Side-chain replacements in a nanobody against antibiotic biosynthesis monooxygenase

The target was antibiotic biosynthesis monooxygenase from the Terrabacteria group.

Target sequence: MGFRRAPLNDLYTHGRWVVKEGAQEKLRAAWQEFAEWTSENVPGAIPGQARLLEDLDDPRVFYSFGPWESLEAIAAWRANPGFQERIGRIREVLDSVETHTLRTVVAR

Starting nanobody, numbered sequentially along the chain: EVQLVESGGGVVQPGGSLRLSCVASRIDFRIYALAWYRQTPGNQRDWLATIMRSGSTVYADSVKGRFTVSRDNAKNTVYLQMNSLRPEDTALYYCRDEIFDYWGQGTLVTVSS

Co-folded model of the target and the binder:
């Protein structure tokens, strides 16, 4: 029995989402729809690997990671009207959001 | 509140060059990527290029090789260097913060003889 190595992902988008008081489920639902739309409609999104994580130390904070094939795919995603529609709806339930575009420098 | 102000537009002959500037105020520039868009009359705004705080860049195929984006984080400014300009590059040029959906008012570039 052999194990296959998982493909190495080079690029990630990352978000730190601070929800308005009591809006945790609203963020969860909106982010899930956003991730599903992204996977189905945006070339270069890597399916099945996006995550929204709750911060166990701060109940209003969530972190997301999503892997991408290229910087071009990320730029096209952000320019897509569907992205703008969905990020706009998500912003309504947030106190703040901070985003980053990340490259893997160590993988195991 | 974030403000984005474009400048540097003007009239230029085909084959010429222009450099546009986008100055951002009241922004933690370390966090945001900024993008350039352009719009011709009666059409949607088209994405041209994006630059991240690190200086990493991405270009639309229509401008790749002719346009270069750069940034000066100390001045909160992003630049668009446009070379080998063509009449079809005539447009109103905008910079944009896509996460917060902030736009400048734009700067006009006209390429004509």
């Amino acid at each position: 029995m052999g194990f296959r190595r998982a493909p190495l992902n080079d690029l990630y988008t990352h978000g730190r989402w601070v929800v308005k008081e009591g809006a945790q489920e609203k963020l969860r639902a909106a982010w899930q729809e956003f991730a599903e739309w992204t996977s189905e409609n945006v070339p270069g999104a890597i399916p099945g690997q996006a995550r929204l994580l709750e911060d166990l130390d701060d109940p209003r904070v969530f972190y997301s990671f999503g892997p991408w094939e290229s910087l071009e795919a990320i730029a096209a995603w952000r320019a897509n009207p569907g992205f703008q529609e969905r990020i706009g709806r998500i912003r309504e339930v947030l106190d703040s959001v901070e985003t980053h575009t990340l490259r893997t420098v160590v993988a195991r | 509140e974030v403000q984005l102000v474009e400048s540097g537009g003007g009239v230029v002959q085909p084959g010429g060059s222009l450099r546009l500037s986008c100055v951002a105020s009241r922004i933690d520039f370390r966090i945001y990527a900024l993008a350039w868009y352009r719009q011709t009359p009666g059409n949607q705004r088209d994405w041209l290029a994006t630059i991240m705080r690190s200086g990493s860049t991405v270009y639309a195929d229509s401008v790749k090789g002719r346009f270069t984006v750069s940034r000066d984080n100390a001045k909160n400014t992003v630049y668009l260097q446009m070379n080998s300009l063509r009449p079809e590059d005539t447009a109103l040029y905008y910079c944009r913060d896509e996460i917060f959906d902030y736009w400048g008012q734009g700067t006009l570039v006209t390429v004509s003889s």

All structures and outcomes here were computed by a model, and none was measured.

The first mutant changed nanobody glutamate 98 to asparagine. This CDR3 residue lay against target Arg78 and formed a backbone hydrogen bond with target Gln84. The replacement was predicted to lower affinity sharply, and the parent was kept. The model could not place the mutant with confidence. Asparagine is shorter and uncharged, so it may have made a poorer neighbour for the positive arginine.

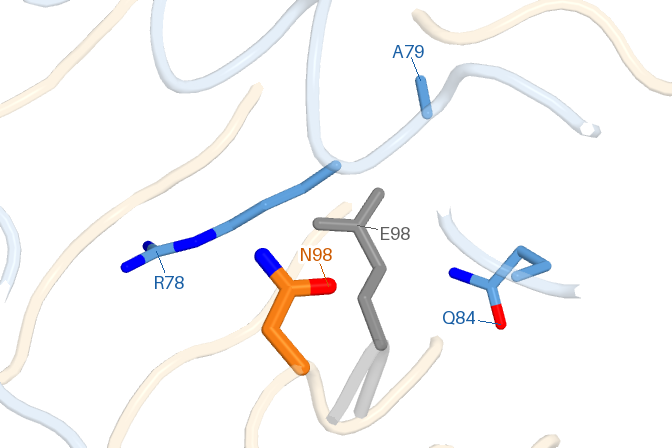
Glutamate 98 to asparagine, laid onto the parent's pose near target Arg78, Ala79 and Gln84, with the old side chain gray, the new one orange and target residues blue. Throughout, dashed lines are the polar contacts of just the one model drawn; the description keeps to bonds found in a majority of the models.

Two CDR3 replacements came next, arginine 96 to threonine and isoleucine 99 to tyrosine. Arg96 packed against and hydrogen-bonded to target Gln84, while Ile99 touched target Thr99 and made a backbone hydrogen bond with target Arg91. Given this pair, the model expected greatly diminished binding, and neither was retained. No reliable pose emerged. Lost reach at 96 or added bulk at 99 could have been responsible.

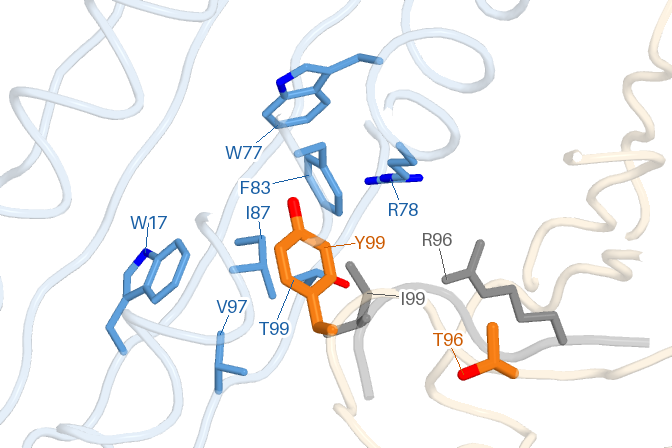
Arginine 96 to threonine and isoleucine 99 to tyrosine, with target residues including Arg78, Phe83, Ile87 and Thr99.

In CDR2, methionine 52, which rested on target Thr101, was changed to leucine. Relative to the parent, this seemed to favor the modelled complex, and the mutant became the new parent. Leucine kept the contact with Thr101. Being branched and less flexible, it may have provided similar hydrophobic packing with less loss of freedom.

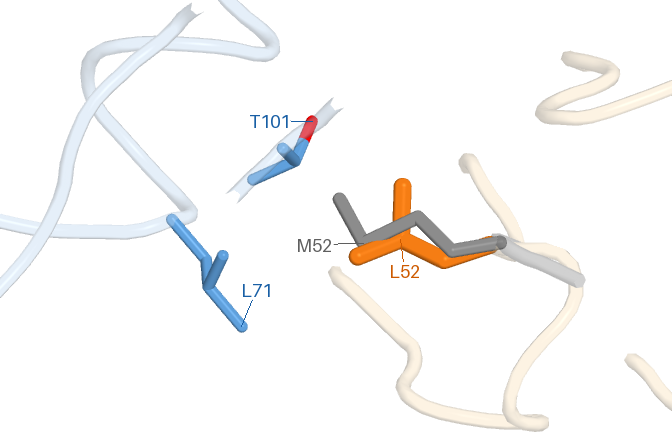
Methionine 52 to leucine, beside target Leu71 and Thr101.

Arginine 96, packed against target Gln84 in this parent, was then changed to aspartate. The replacement severely impaired predicted binding and was discarded. The mutant had no dependable pose. Aspartate reversed the charge and was probably too short to reach the glutamine.

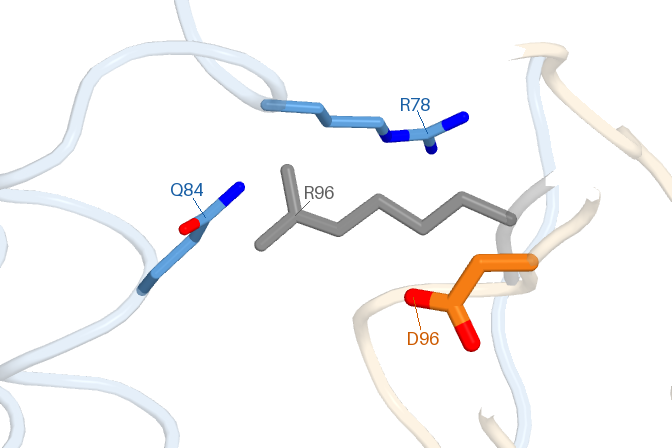
Arginine 96 to aspartate, near target Arg78 and Gln84.

The next mutant changed tyrosine 32 to glutamine in CDR1. The tyrosine hydrogen-bonded to target Glu98 and lay against target His100. When binding was assessed, the mutant was predicted to bind more strongly than the parent, which it replaced. Gln32 made no consistent contact with the target, so the contacts did not explain the gain.

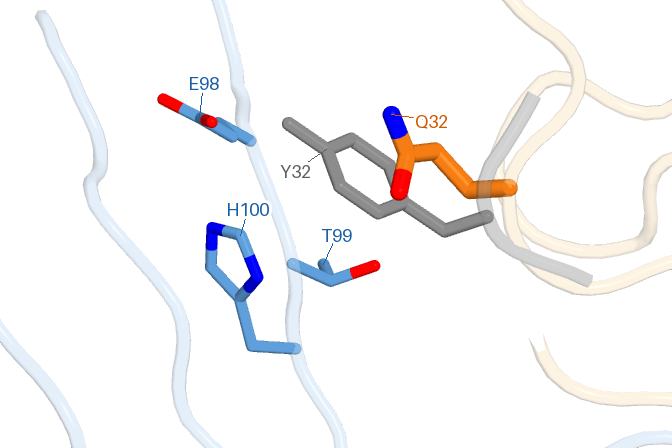
Tyrosine 32 to glutamine, near target Glu98, Thr99 and His100.

Arginine 96, still resting on target Gln84, was changed to tyrosine. Compared with the parent, this produced looser predicted binding, and arginine stayed. Tyr96 both packed against and hydrogen-bonded to Gln84, and nanobody Asp101 gained a salt bridge with target Arg91. These additions evidently did not make up for the arginine, whose charge or flexibility may have mattered.

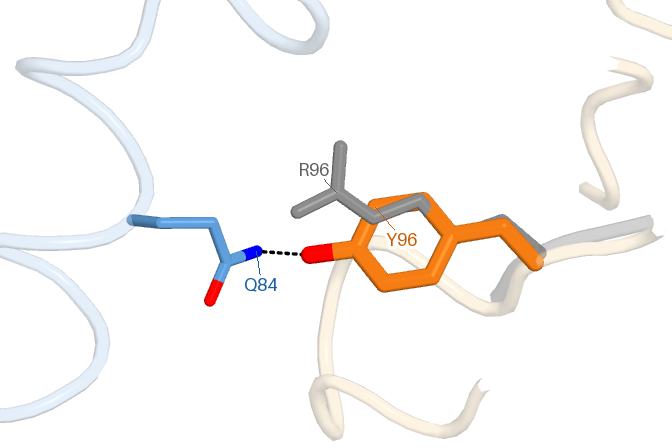
Arginine 96 to tyrosine, beside target Gln84.

Isoleucine 31 to proline in CDR1 was combined with serine 56 to isoleucine in CDR2. Ile31 had no lasting contact in this parent, and Ser56 only grazed target Leu71. The model classed the double mutant as affinity-enhancing, and it became the parent. Neither position gained a contact, but nanobody Gln32 now lay against target Thr99 and His100, and framework Tyr37 met target Ala79. Proline restricts the backbone and might have steadied CDR1, although neither replacement could be credited separately.

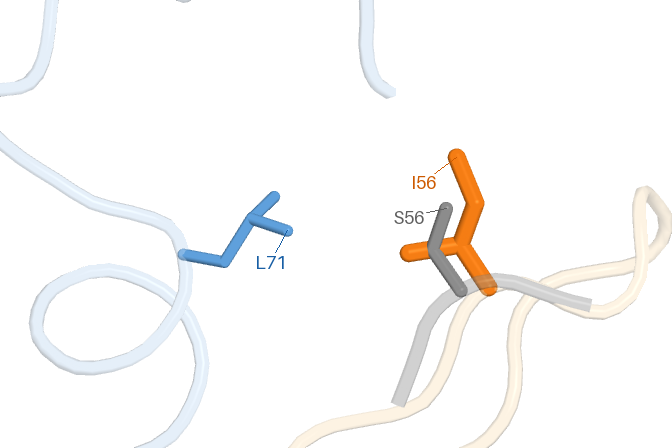
Serine 56 to isoleucine, near target Leu71.

Another pair, both in CDR2, changed arginine 53 to leucine and valine 58 to alanine. Arg53 made no regular contact, whereas Val58 packed against Leu71 and Glu72 on a target helix. With these replacements, the model expected much weaker binding, and the parent stood. The mutant could not be positioned with any certainty. Trimming the valine plausibly removed useful packing, but loss of the arginine could also have contributed.

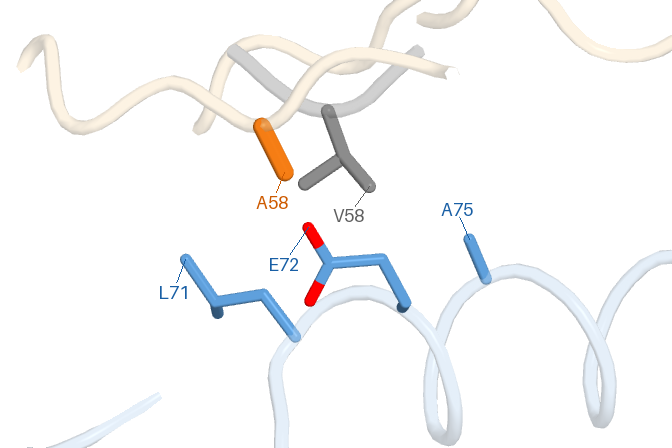
Valine 58 to alanine, near target Leu71, Glu72 and Ala75.

Threonine 50, a CDR2 residue that just brushed target Ala75, was changed to arginine. This appeared strongly to disfavor the predicted complex and was not adopted. Arg50 packed against Ala75, and nanobody Ile99 gained contact with target Arg78. However, the new positive charge also sat close to Arg78, and repulsion probably outweighed the extra packing.

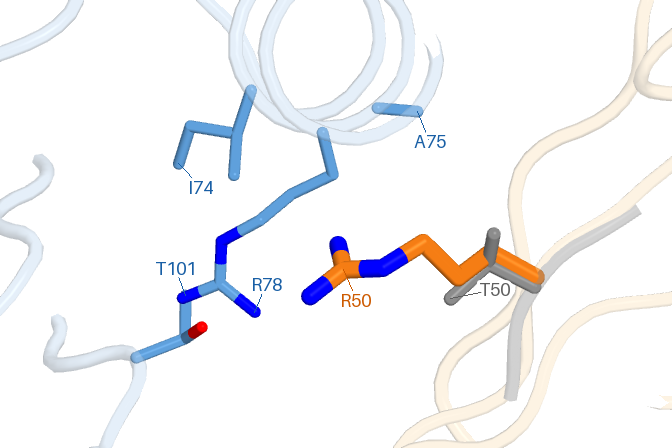
Threonine 50 to arginine, with target Ile74, Ala75, Arg78 and Thr101.

Isoleucine 56, in glancing contact with target Leu71, was next changed to tryptophan. Swapped into the parent, tryptophan impaired computed binding, so isoleucine remained. The large ring packed against target Leu71 and Arg103. Nothing in these contacts accounted for the decline, but covering more surface did not help here.

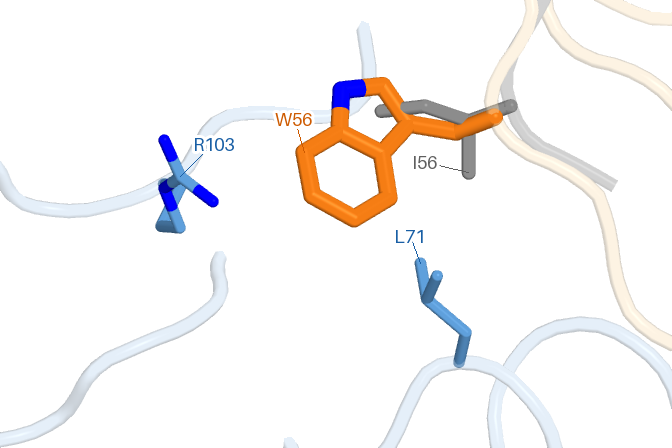
Isoleucine 56 to tryptophan, beside target Leu71 and Arg103.

Arginine 96, lying against target Gln84, was changed to phenylalanine. The mutant was predicted to bind less strongly than the parent and was set aside. Phe96 still touched Gln84, but nanobody Glu98 lost its backbone hydrogen bond to that residue, and nanobody Gln32 lost contact with target His100. As with tyrosine, a ring seemed to supply some of arginine's reach without matching its chemistry.

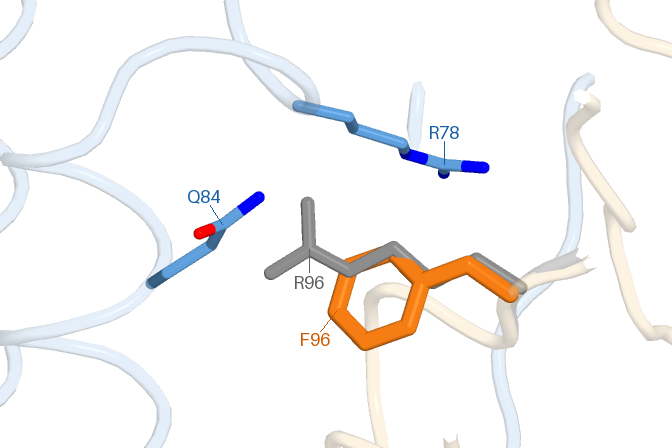
Arginine 96 to phenylalanine, near target Arg78 and Gln84.

Glutamine 32 to lysine was then paired with leucine 52 to phenylalanine. Gln32 rested on target Thr99 and His100, and Leu52 on target Thr101. Together they produced far looser predicted binding, and both were dropped. Lys32 formed a salt bridge with target Glu98 and a hydrogen bond with His100, while Phe52 touched target Leu71 as well as Thr101. In CDR3, nanobody Arg96 and Glu98 lost their contacts with target Gln84, forming instead a hydrogen bond to the backbone of target Arg78 and a salt bridge with its side chain, respectively. Nanobody Ile99 also left target Phe83. This rearrangement may have cost more than the new bonds returned, though it could not be assigned to either replacement.

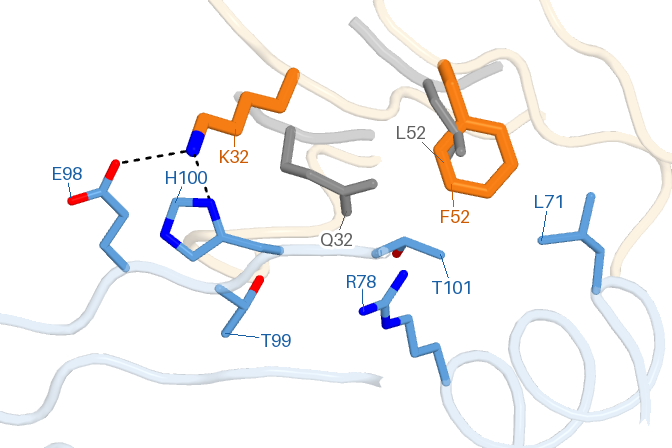
Glutamine 32 to lysine and leucine 52 to phenylalanine, with target Leu71, Arg78, Glu98, Thr99, His100 and Thr101.

The following mutant changed valine 58 to phenylalanine and glutamate 98 to threonine. Val58 touched target Leu71 and Glu72, and nanobody Glu98 lay against target Arg78 with a backbone hydrogen bond to target Gln84. The model classed the pair as strongly affinity-lowering, and the parent was retained. The nanobody took a different pose, with Phe58 against target Ala79 and Asn80 and Thr98 making a backbone hydrogen bond with Arg78. Either the added bulk or the lost glutamate might have unsettled the earlier arrangement.

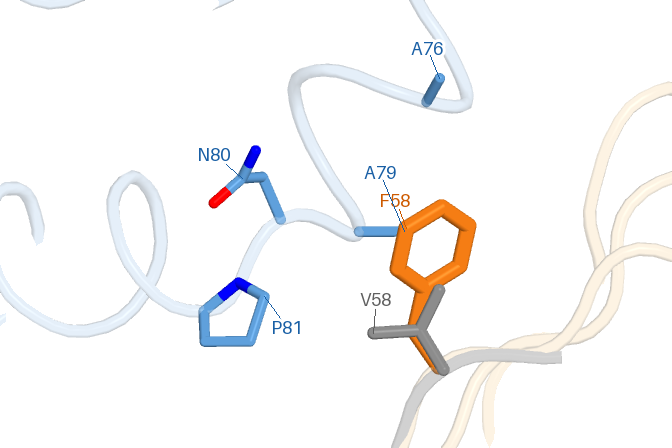
Valine 58 to phenylalanine, with the parent laid onto the new pose, near target Ala76, Ala79, Asn80 and Pro81.

Nanobody glutamate 98, with those same contacts, was changed to leucine alone. For this mutant the model expected greatly reduced binding, and glutamate was kept. Leu98 preserved both the packing against target Arg78 and the backbone hydrogen bond with target Gln84. Nanobody Val58 gained contact with target Ala75, while nanobody Gln32 and Tyr37 parted from target Thr99 and Ala79, respectively. Since asparagine had also fared badly here, negative charge near Arg78 probably mattered, although the parent showed no salt bridge there.

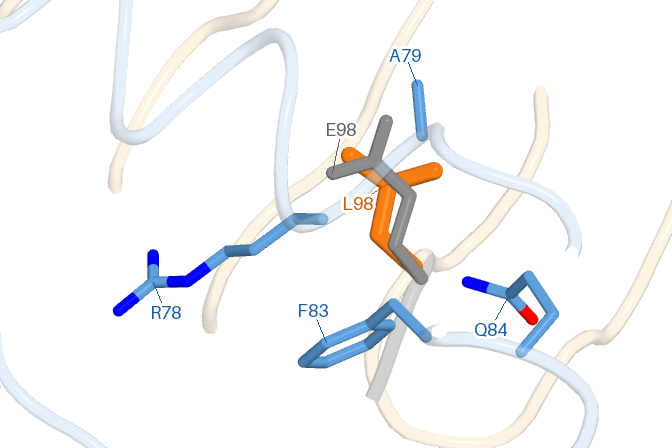
Glutamate 98 to leucine, with target Arg78, Ala79, Phe83 and Gln84.

Leucine 52, resting on target Thr101, was changed to tyrosine. Relative to the parent, this seemed heavily to disfavor the modelled complex, and leucine stayed. Tyr52 touched target Leu71 and Thr101, and nanobody Arg96 hydrogen-bonded to the backbone of target Arg78. Meanwhile, nanobody Gln32 came away from target Thr99 and His100, and framework Trp47 from target Ala79. The ring may have been too bulky to let the surfaces settle together, a reading consistent with the earlier mutant carrying Phe52.

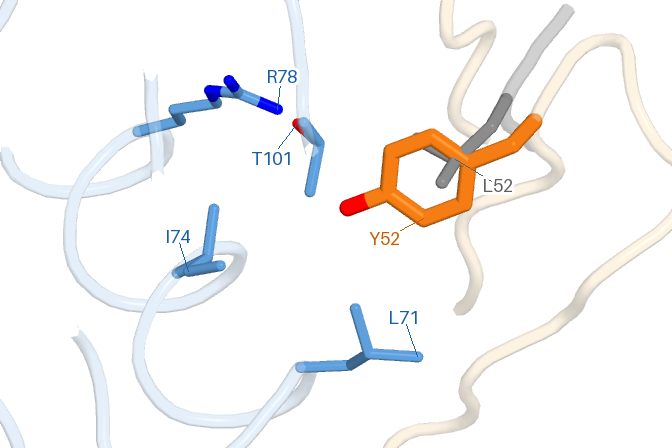
Leucine 52 to tyrosine, with target Leu71, Ile74, Arg78 and Thr101.

In CDR3, phenylalanine 100, which packed against target Val97, was changed to tryptophan. Placed in the parent, it left predicted binding essentially unaltered and was not carried forward. Trp100 kept the Val97 contact and also reached target Arg91. The site apparently had room for a larger ring but gained little from it.

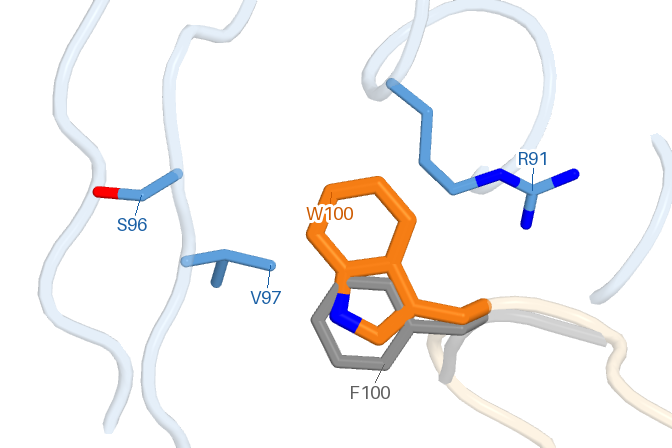
Phenylalanine 100 to tryptophan, near target Arg91, Ser96 and Val97.

The best design thus carried four replacements: isoleucine 31 to proline, tyrosine 32 to glutamine, methionine 52 to leucine and serine 56 to isoleucine. It was predicted to bind far better than the starting nanobody, and its interface was modelled with confidence.

Final sequence: EVQLVESGGGVVQPGGSLRLSCVASRIDFRPQALAWYRQTPGNQRDWLATILRSGITVYADSVKGRFTVSRDNAKNTVYLQMNSLRPEDTALYYCRDEIFDYWGQGTLVTVSS

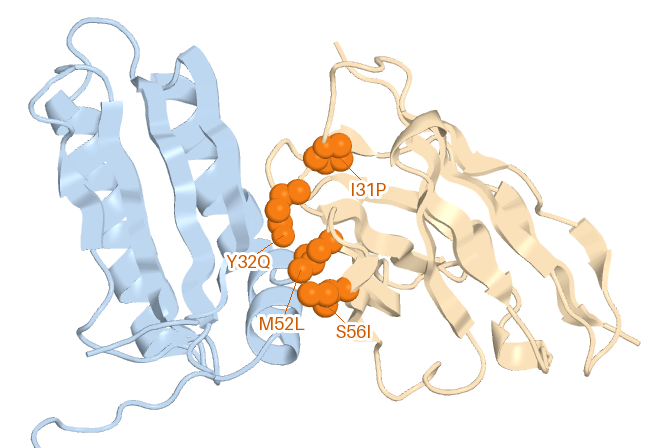
The final complex, with the target pale blue, the nanobody pale orange and side chains that differ from the start as orange spheres.

The predictions favored keeping the original CDR3, above all a long, positive arginine at 96 against target Gln84 and an acidic glutamate at 98 beside target Arg78. Nanobody Ile99, never varied alone, bridged target Phe83, Arg91 and Thr99, and nanobody Asp101 also touched Gln84. Either phenylalanine or tryptophan at 100 served against target Val97.

Elsewhere, the predictions favored moderate size: leucine at 52 against target Thr101, and glutamine at 32 beside target Thr99 and His100. Pro31 and Ile56 were supported only as a pair. Nanobody Val58, Trp47 and Tyr37 supplied packing along the target helix from Leu71 to Ala79, though none was tested alone. The features to avoid were positive charge at 50 near target Arg78, large rings at 52 or 56, short or aromatic residues at 96, and loss of the glutamate at 98, even when the replacement brought new contacts.